Designing a minibinder for a DUF2288 domain-containing protein

The target is a DUF2288 domain-containing protein from Cyanobacteriota: MSDLRAELTQSVDEAEWEWLIPHVQRDAVILVTPGLSLVDVGEALASDNSQSVQQWIDEQLITKPSIDQVGKWNGDRQKRFHTLILQPFVLVQEIAA

The starting minibinder is: QKLKEYEILKKFLKEWLEAVKKGENYEELAEEIREKAEELFEDEALIEIVDALVSIVKKGQLRFAIRMLKFWINILEEEIKKLQ

Predicted starting complex, target first:
Amino acid sequence: MSDLRAELTQSVDEAEWEWLIPHVQRDAVILVTPGLSLVDVGEALASDNSQSVQQWIDEQLITKPSIDQVGKWNGDRQKRFHTLILQPFVLVQEIAA
Amino acid sequence: QKLKEYEILKKFLKEWLEAVKKGENYEELAEEIREKAEELFEDEALIEIVDALVSIVKKGQLRFAIRMLKFWINILEEEIKKLQ
């Protein structure tokens, strides 16, 4: 049993884009594809699993939000996301419509 | 000066965090902090942080507010260390 995974699971929350904008400006947002578990990514980052993290980066399953994405979401500030705060980062994942 | 503004914001957020934790006067404090931030801060990024936190609190997302207040307090502490 992983106490870290249980803590991360309880830390997943929903947020509006408006609340995440200051984190984008600091390049602190990690955008996670909807098909990948936020908790899996958070656990890998917190435990220094560099191989999984690098693989997800190479496959573009985790990315930095693009300028185009940020521009679109700035026009829809109430759009909701799943979030996981993992200082100094905020993991952000679109909620499927 | 950035250092002065960071220390002021950190103090505001620490007071606000305690108010949210206790469930006392946190919306009144949100209004007070927003007004002071607009009056005192030249750095617009700090005003944006305050605006986001006010929105979280006013929408009743108090667990998320606590997490974000702690997040920003830690960030400010690190930035203050870099400037000293």

All structures and changes in binding here come from a computational model, and none has been measured.

Problem: Is predicted binding lower or higher after A52->N in the binder's third helix?

Solution: Much lower, so the starting design remains the baseline. Asparagine keeps alanine's packing against target W19 and P22 and adds a hydrogen bond to the target's E18 backbone, but binder S55 loses its own bond to E18. A larger, polar group may fit poorly against these rings.

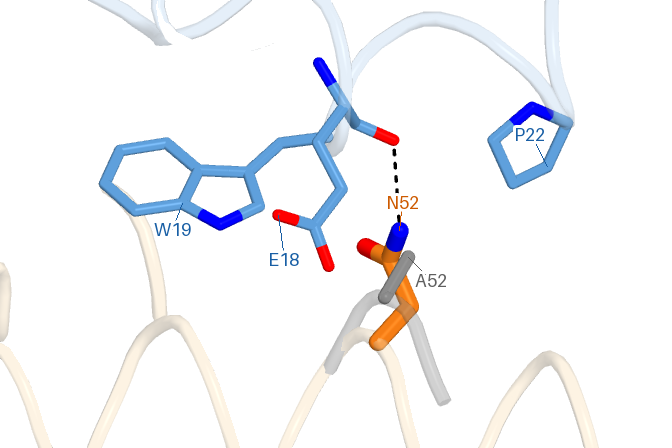
A52->N is shown with the old side chain gray, the new one orange, and target E18, W19 and P22 blue. The close-ups each come from a single predicted structure, whose polar contacts are dashed; the discussion ignores those that don't recur across predictions.

Problem: How's modelled binding affected by E48->Q and A52->G, both in helix 3?

Solution: Very negatively. In the baseline, binder E48 hydrogen-bonds to target Q25, and binder A52 rests against target W19 and P22. The variant cannot be placed reliably. Glycine removes a methyl group and may loosen the helix, but either substitution could be responsible.

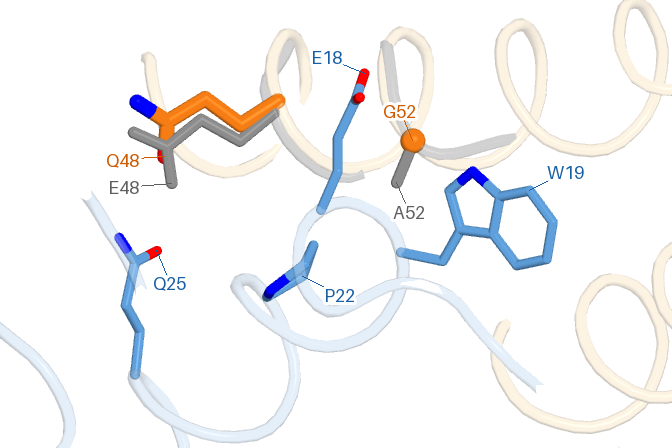
E48->Q and A52->G are overlaid on the baseline pose beside target E18, W19, P22 and Q25.

Problem: Could you tell me whether E48->K with neighbouring I49->Q is likely to hurt the interaction?

Solution: Yes, it is predicted to hurt badly. Lysine gives up the bond to target Q25 and only grazes target P22, while glutamine packs against that proline more than isoleucine does. Binder F71 and N74 also lose contacts with target Q87, suggesting that the disturbance reaches helix 4.

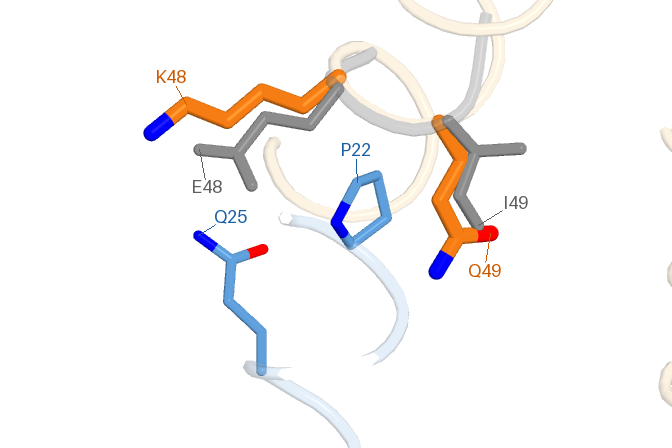
E48->K and I49->Q appear with target P22 and Q25.

Problem: Is the computed effect of I49->K and K59->Q, in helix 3, on affinity positive, negative or null?

Solution: Strongly negative. Binder K49 gains a salt bridge to target D27, but position 59 loses its bridge to target E16 and its packing on target W19. The binder adopts a different pose, and the new charge pair apparently cannot make up for what is lost.

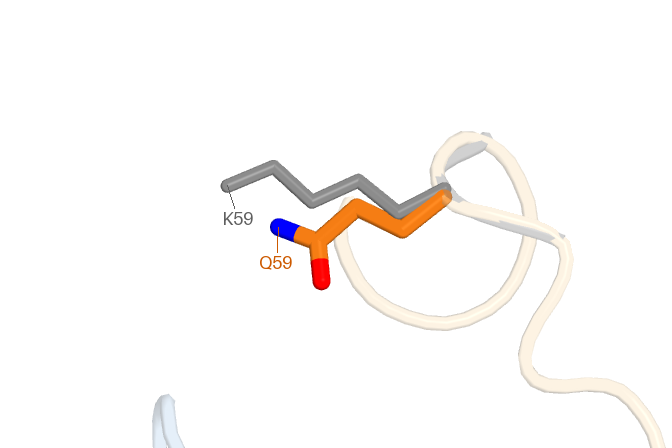
K59->Q is shown with the baseline binder laid onto the variant's pose.

Problem: Is binding expected to be lower or higher after E48->H alone?

Solution: Far lower. Histidine only brushes target Q25, where glutamate makes a hydrogen bond. The pose shifts, and binder S55 and F71 lose their bonds to target E18 and Q87, respectively. Glutamate may therefore help keep the whole interface aligned.

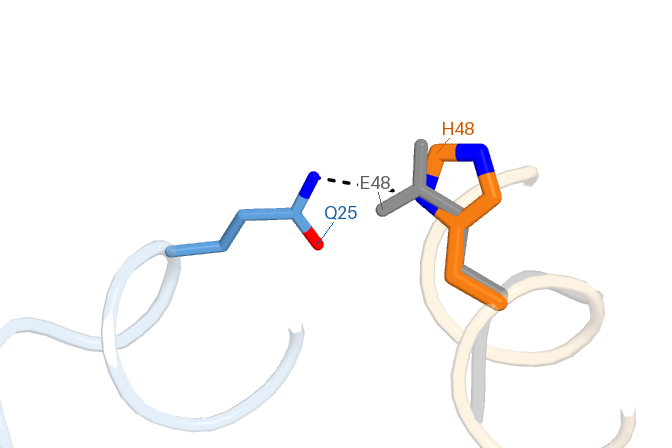
E48->H appears beside target Q25.

Problem: How's predicted binding affected by A52->F?

Solution: It falls sharply. No dependable pose emerges, so the new contacts are unknown. A phenyl ring is plausibly too bulky for the space alanine occupies beside target W19 and P22.

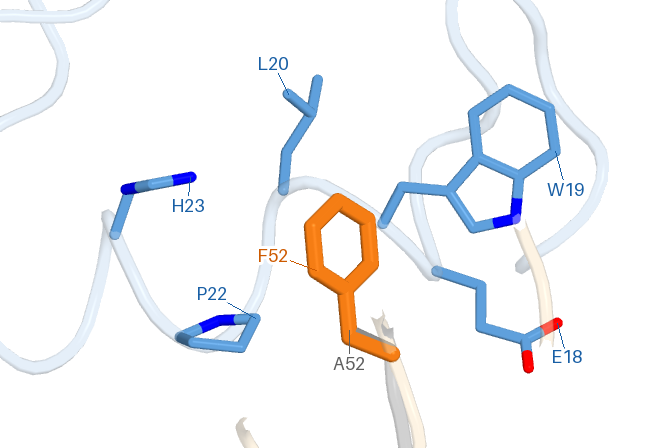
A52->F is overlaid on the baseline pose near target W19, P22 and H23.

Problem: Is R67->L, in the binder's helix 4, likely to hurt the interaction?

Solution: Yes, the predicted loss is large. Arginine forms a salt bridge with target D13, bonds to the Q10 backbone and lies against S11. Leucine can make neither polar contact, and it meets target L45, S50 and V53 in a different pose.

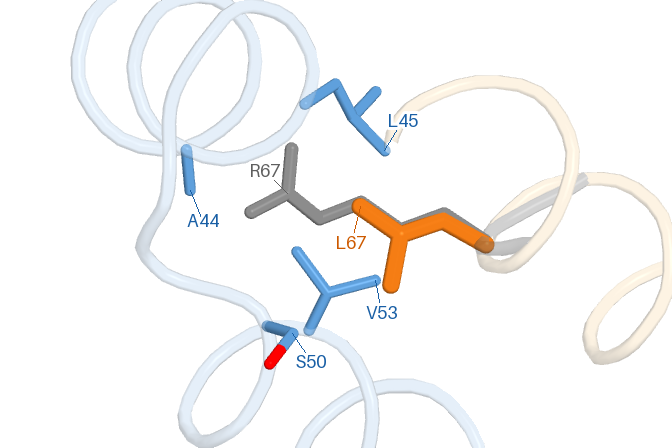
R67->L appears near target L45, S50 and V53, with the baseline binder laid onto the variant's pose.

Problem: Is the effect of F71->L, in helix 4, on modelled affinity positive, negative or null?

Solution: Positive, and this design becomes the baseline. Leucine retains the packing against target H23, I85 and Q87, while giving up target P88, V90 and a backbone hydrogen bond with Q87. Binder R63 gains a bond to the target's V12 backbone. The smaller hydrophobic side chain may let the helix settle more comfortably.

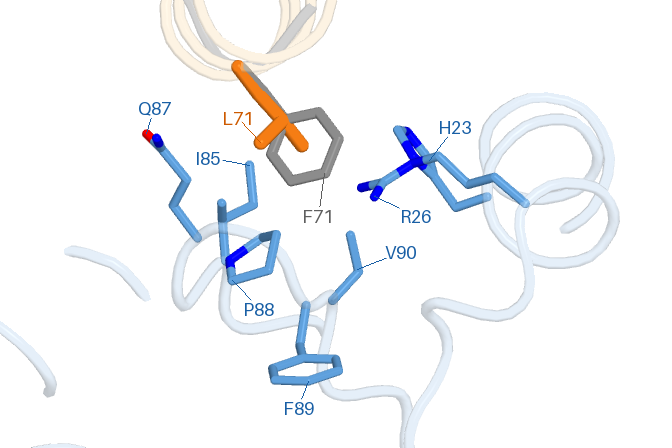
F71->L appears among target H23, I85, Q87, P88 and V90.

Problem: With binder L71 carried forward, is predicted binding lower or higher after F64->Y and I75->A in helix 4?

Solution: Much lower. Tyrosine still lies against target D13, A15 and W19, adding contact with I85 and a hydrogen bond to T83. Alanine scarcely reaches target R26, which isoleucine packs against. The pose shifts and binder R67 loses its bridge to target D13. The two substitutions cannot be judged separately here.

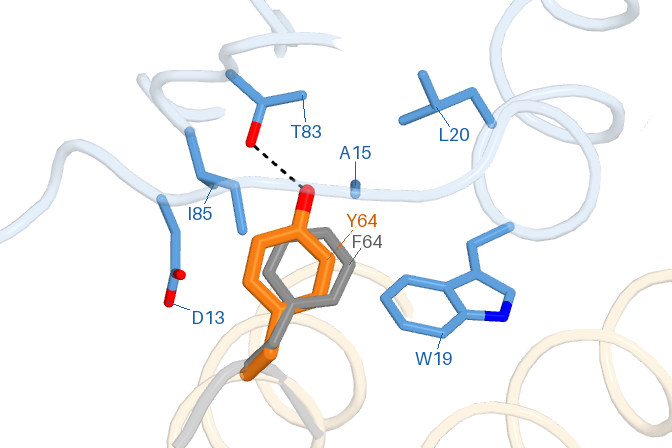
F64->Y appears with target D13, A15, W19, T83 and I85.

Problem: How's computed binding affected by R67->N?

Solution: It isn't, really, and the baseline keeps arginine. Asparagine loses the bridge to target D13 and the bonds to the target's Q10 and S11 backbone, making only glancing contact with target I85. Those polar contacts seem more dispensable than they look.

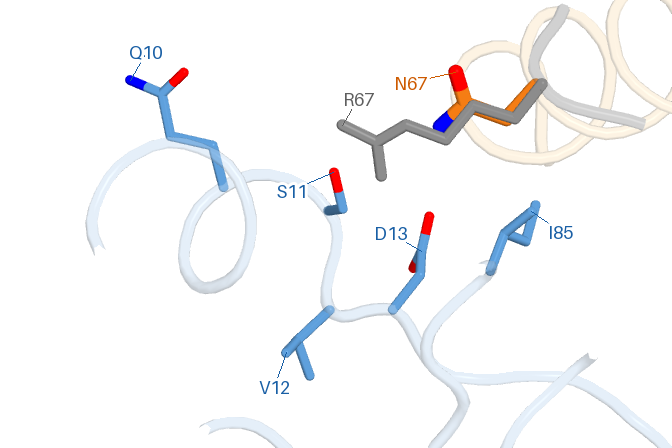
R67->N appears with target Q10, S11, D13 and I85.

Problem: Would you expect A52->L together with K59->Q to hurt the interaction?

Solution: Yes, severely in the model, which finds no trustworthy pose. Leucine may crowd target P22 where alanine fits, and glutamine lacks the charge that pairs lysine with target E16. Either could contribute.

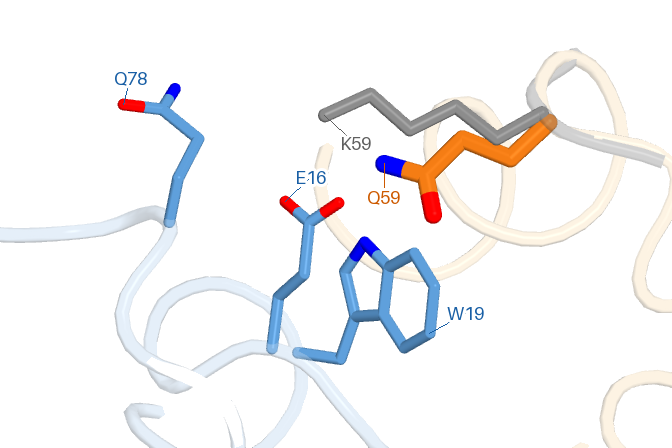
K59->Q is overlaid on the baseline pose near target E16, W19 and Q78.

Problem: Is the predicted effect of Q61->M, in the loop before helix 4, and L71->R on affinity positive, negative or null?

Solution: Strongly negative. In the baseline, binder Q61 rests on target W19, and binder L71 on target H23, I85 and Q87. The variant's placement is uncertain. A long, charged arginine may suit leucine's niche poorly, though methionine could share the blame.

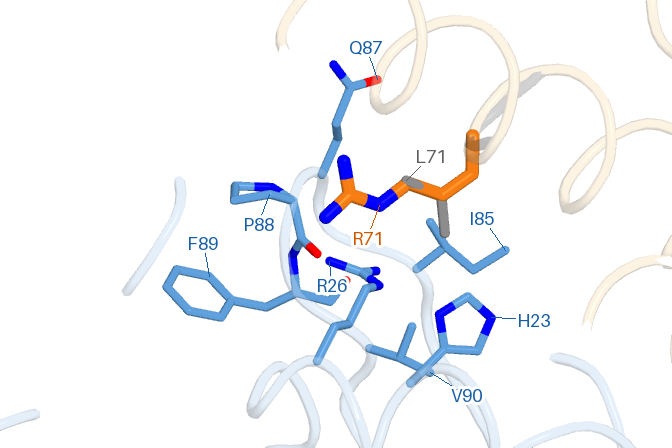
L71->R is overlaid on the baseline pose near target H23, I85 and Q87.

Problem: Is modelled binding lower or higher after L71->I?

Solution: Far lower. Isoleucine keeps contact with target H23 and Q87 but loses I85, and binder N74 stops packing against target Q87. Binder R67 now reaches target I85 instead. The two isomers are similarly hydrophobic, so branching next to the backbone probably gives a poorer fit.

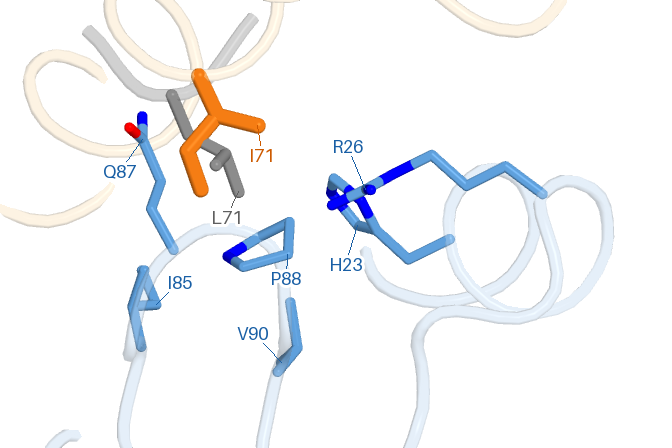
L71->I appears with target H23, I85 and Q87.

Problem: How's predicted binding affected by I75->D?

Solution: Very negatively. Aspartate stays against target R26 and adds a salt bridge to it. Other contacts rearrange: target P22 loses binder A52 and W72 while gaining binder I49. The charge pair may not repay the cost of stripping water from aspartate and losing isoleucine's nonpolar surface.

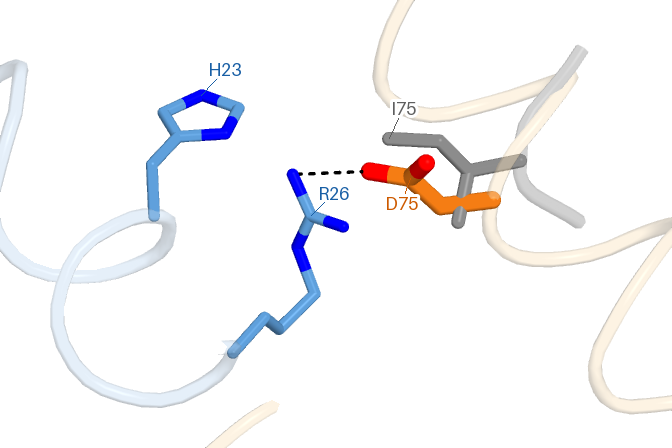
I75->D appears beside target H23 and R26.

Problem: Could you say whether R67->L is likely to hurt the interaction now that the binder carries L71?

Solution: Yes, predicted binding again drops steeply. The pose changes, and arginine's contacts with target Q10, S11 and D13 give way to leucine's with target L45, S50 and V53. Since asparagine is tolerated, the lost salt bridge is an insufficient explanation. A hydrophobic group here may favor a competing placement.

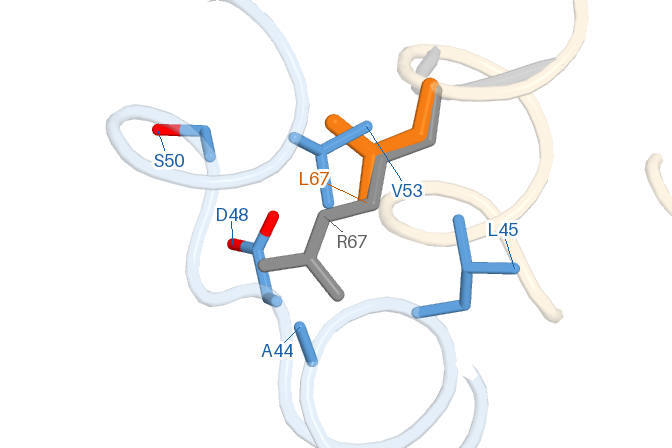
R67->L appears near target L45, D48, S50 and V53, with the baseline binder laid onto the variant's pose.

Problem: Is the effect of I75->N on computed affinity positive, negative or null?

Solution: Negative, though less so than with aspartate. Asparagine hardly meets target R26, and binder R67 trades its links to target Q10 and D13 for new ones to S11 and I85. Isoleucine probably covers the hydrocarbon part of the target's arginine better than a short polar group can.

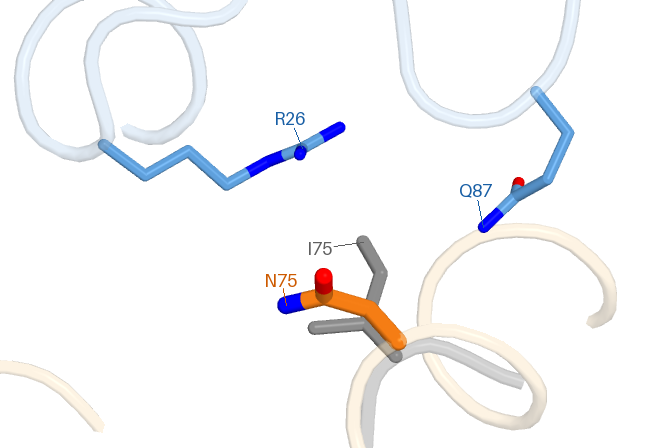
I75->N appears with target R26 and Q87.

Problem: Is predicted binding lower or higher after E48->R and L71->M?

Solution: Much lower, with no convincing pose to inspect. Arginine reverses the charge of the glutamate that bonds to target Q25, while methionine brings a more flexible chain to leucine's place against target H23, I85 and Q87. Their separate effects are unknown.

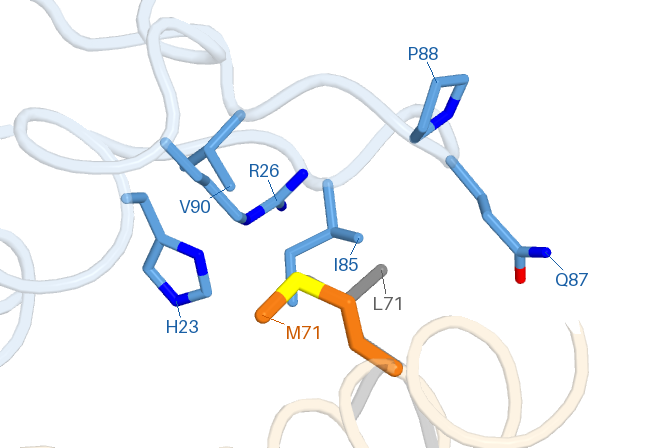
L71->M is overlaid on the baseline pose beside target H23, I85 and Q87.

Problem: How's modelled binding affected by Q61->K and F64->L?

Solution: Positively, and both join the baseline. Lysine keeps glutamine's packing on target W19, adding a salt bridge to target D13 and a hydrogen bond to the E14 backbone. Leucine retains phenylalanine's contacts with target D13, A15 and W19. Binder R67 releases target D13 and binder A52 leaves target P22, while binder S55 and L71 gain packing on target W19 and P88, respectively. Lysine plausibly suits this acidic strand, but neither substitution is tested alone.

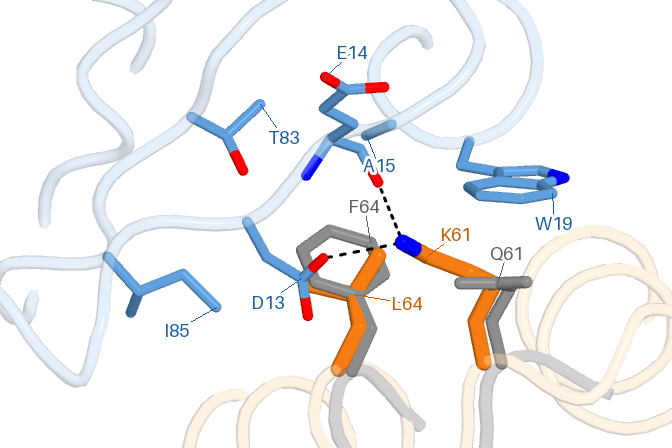
Q61->K and F64->L appear with target D13, E14, A15 and W19.

The best design carries Q61->K, F64->L and F71->L, and is predicted to bind far better than the start, with a confidently modelled interface: QKLKEYEILKKFLKEWLEAVKKGENYEELAEEIREKAEELFEDEALIEIVDALVSIVKKGKLRLAIRMLKLWINILEEEIKKLQ

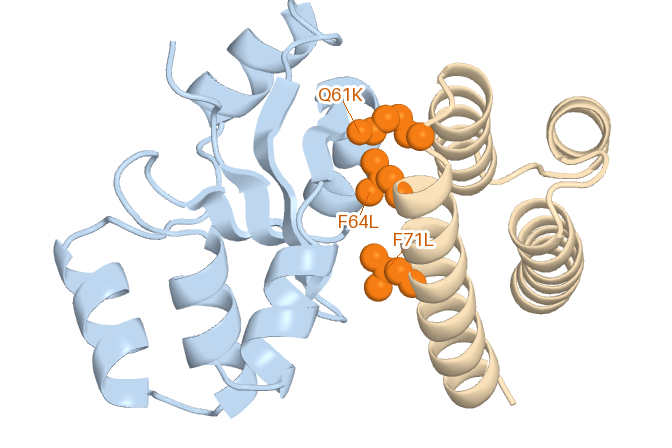
The final complex shows the target in pale blue and the binder in pale orange, with the substituted side chains as orange spheres.

The predictions favor a binder that surrounds target W19 with S55, I56, K59, K61 and L64, its lysines pairing with target E16 and D13. Along helix 4, they favor hydrophobic M68, L71 and W72 over the target's surface around H23, with polar N74 bonding to target Q87. At binder position 71, leucine does better than either phenylalanine or isoleucine.

They also favor keeping the binder's glutamate at 48 for target Q25, its small alanine at 52, and its nonpolar isoleucine at 75 against target R26. Binder position 67 accepts arginine or asparagine. The changes to avoid are added bulk at 52, leucine at 67 and short polar side chains at 75, even when a substitution offers a new hydrogen bond or salt bridge.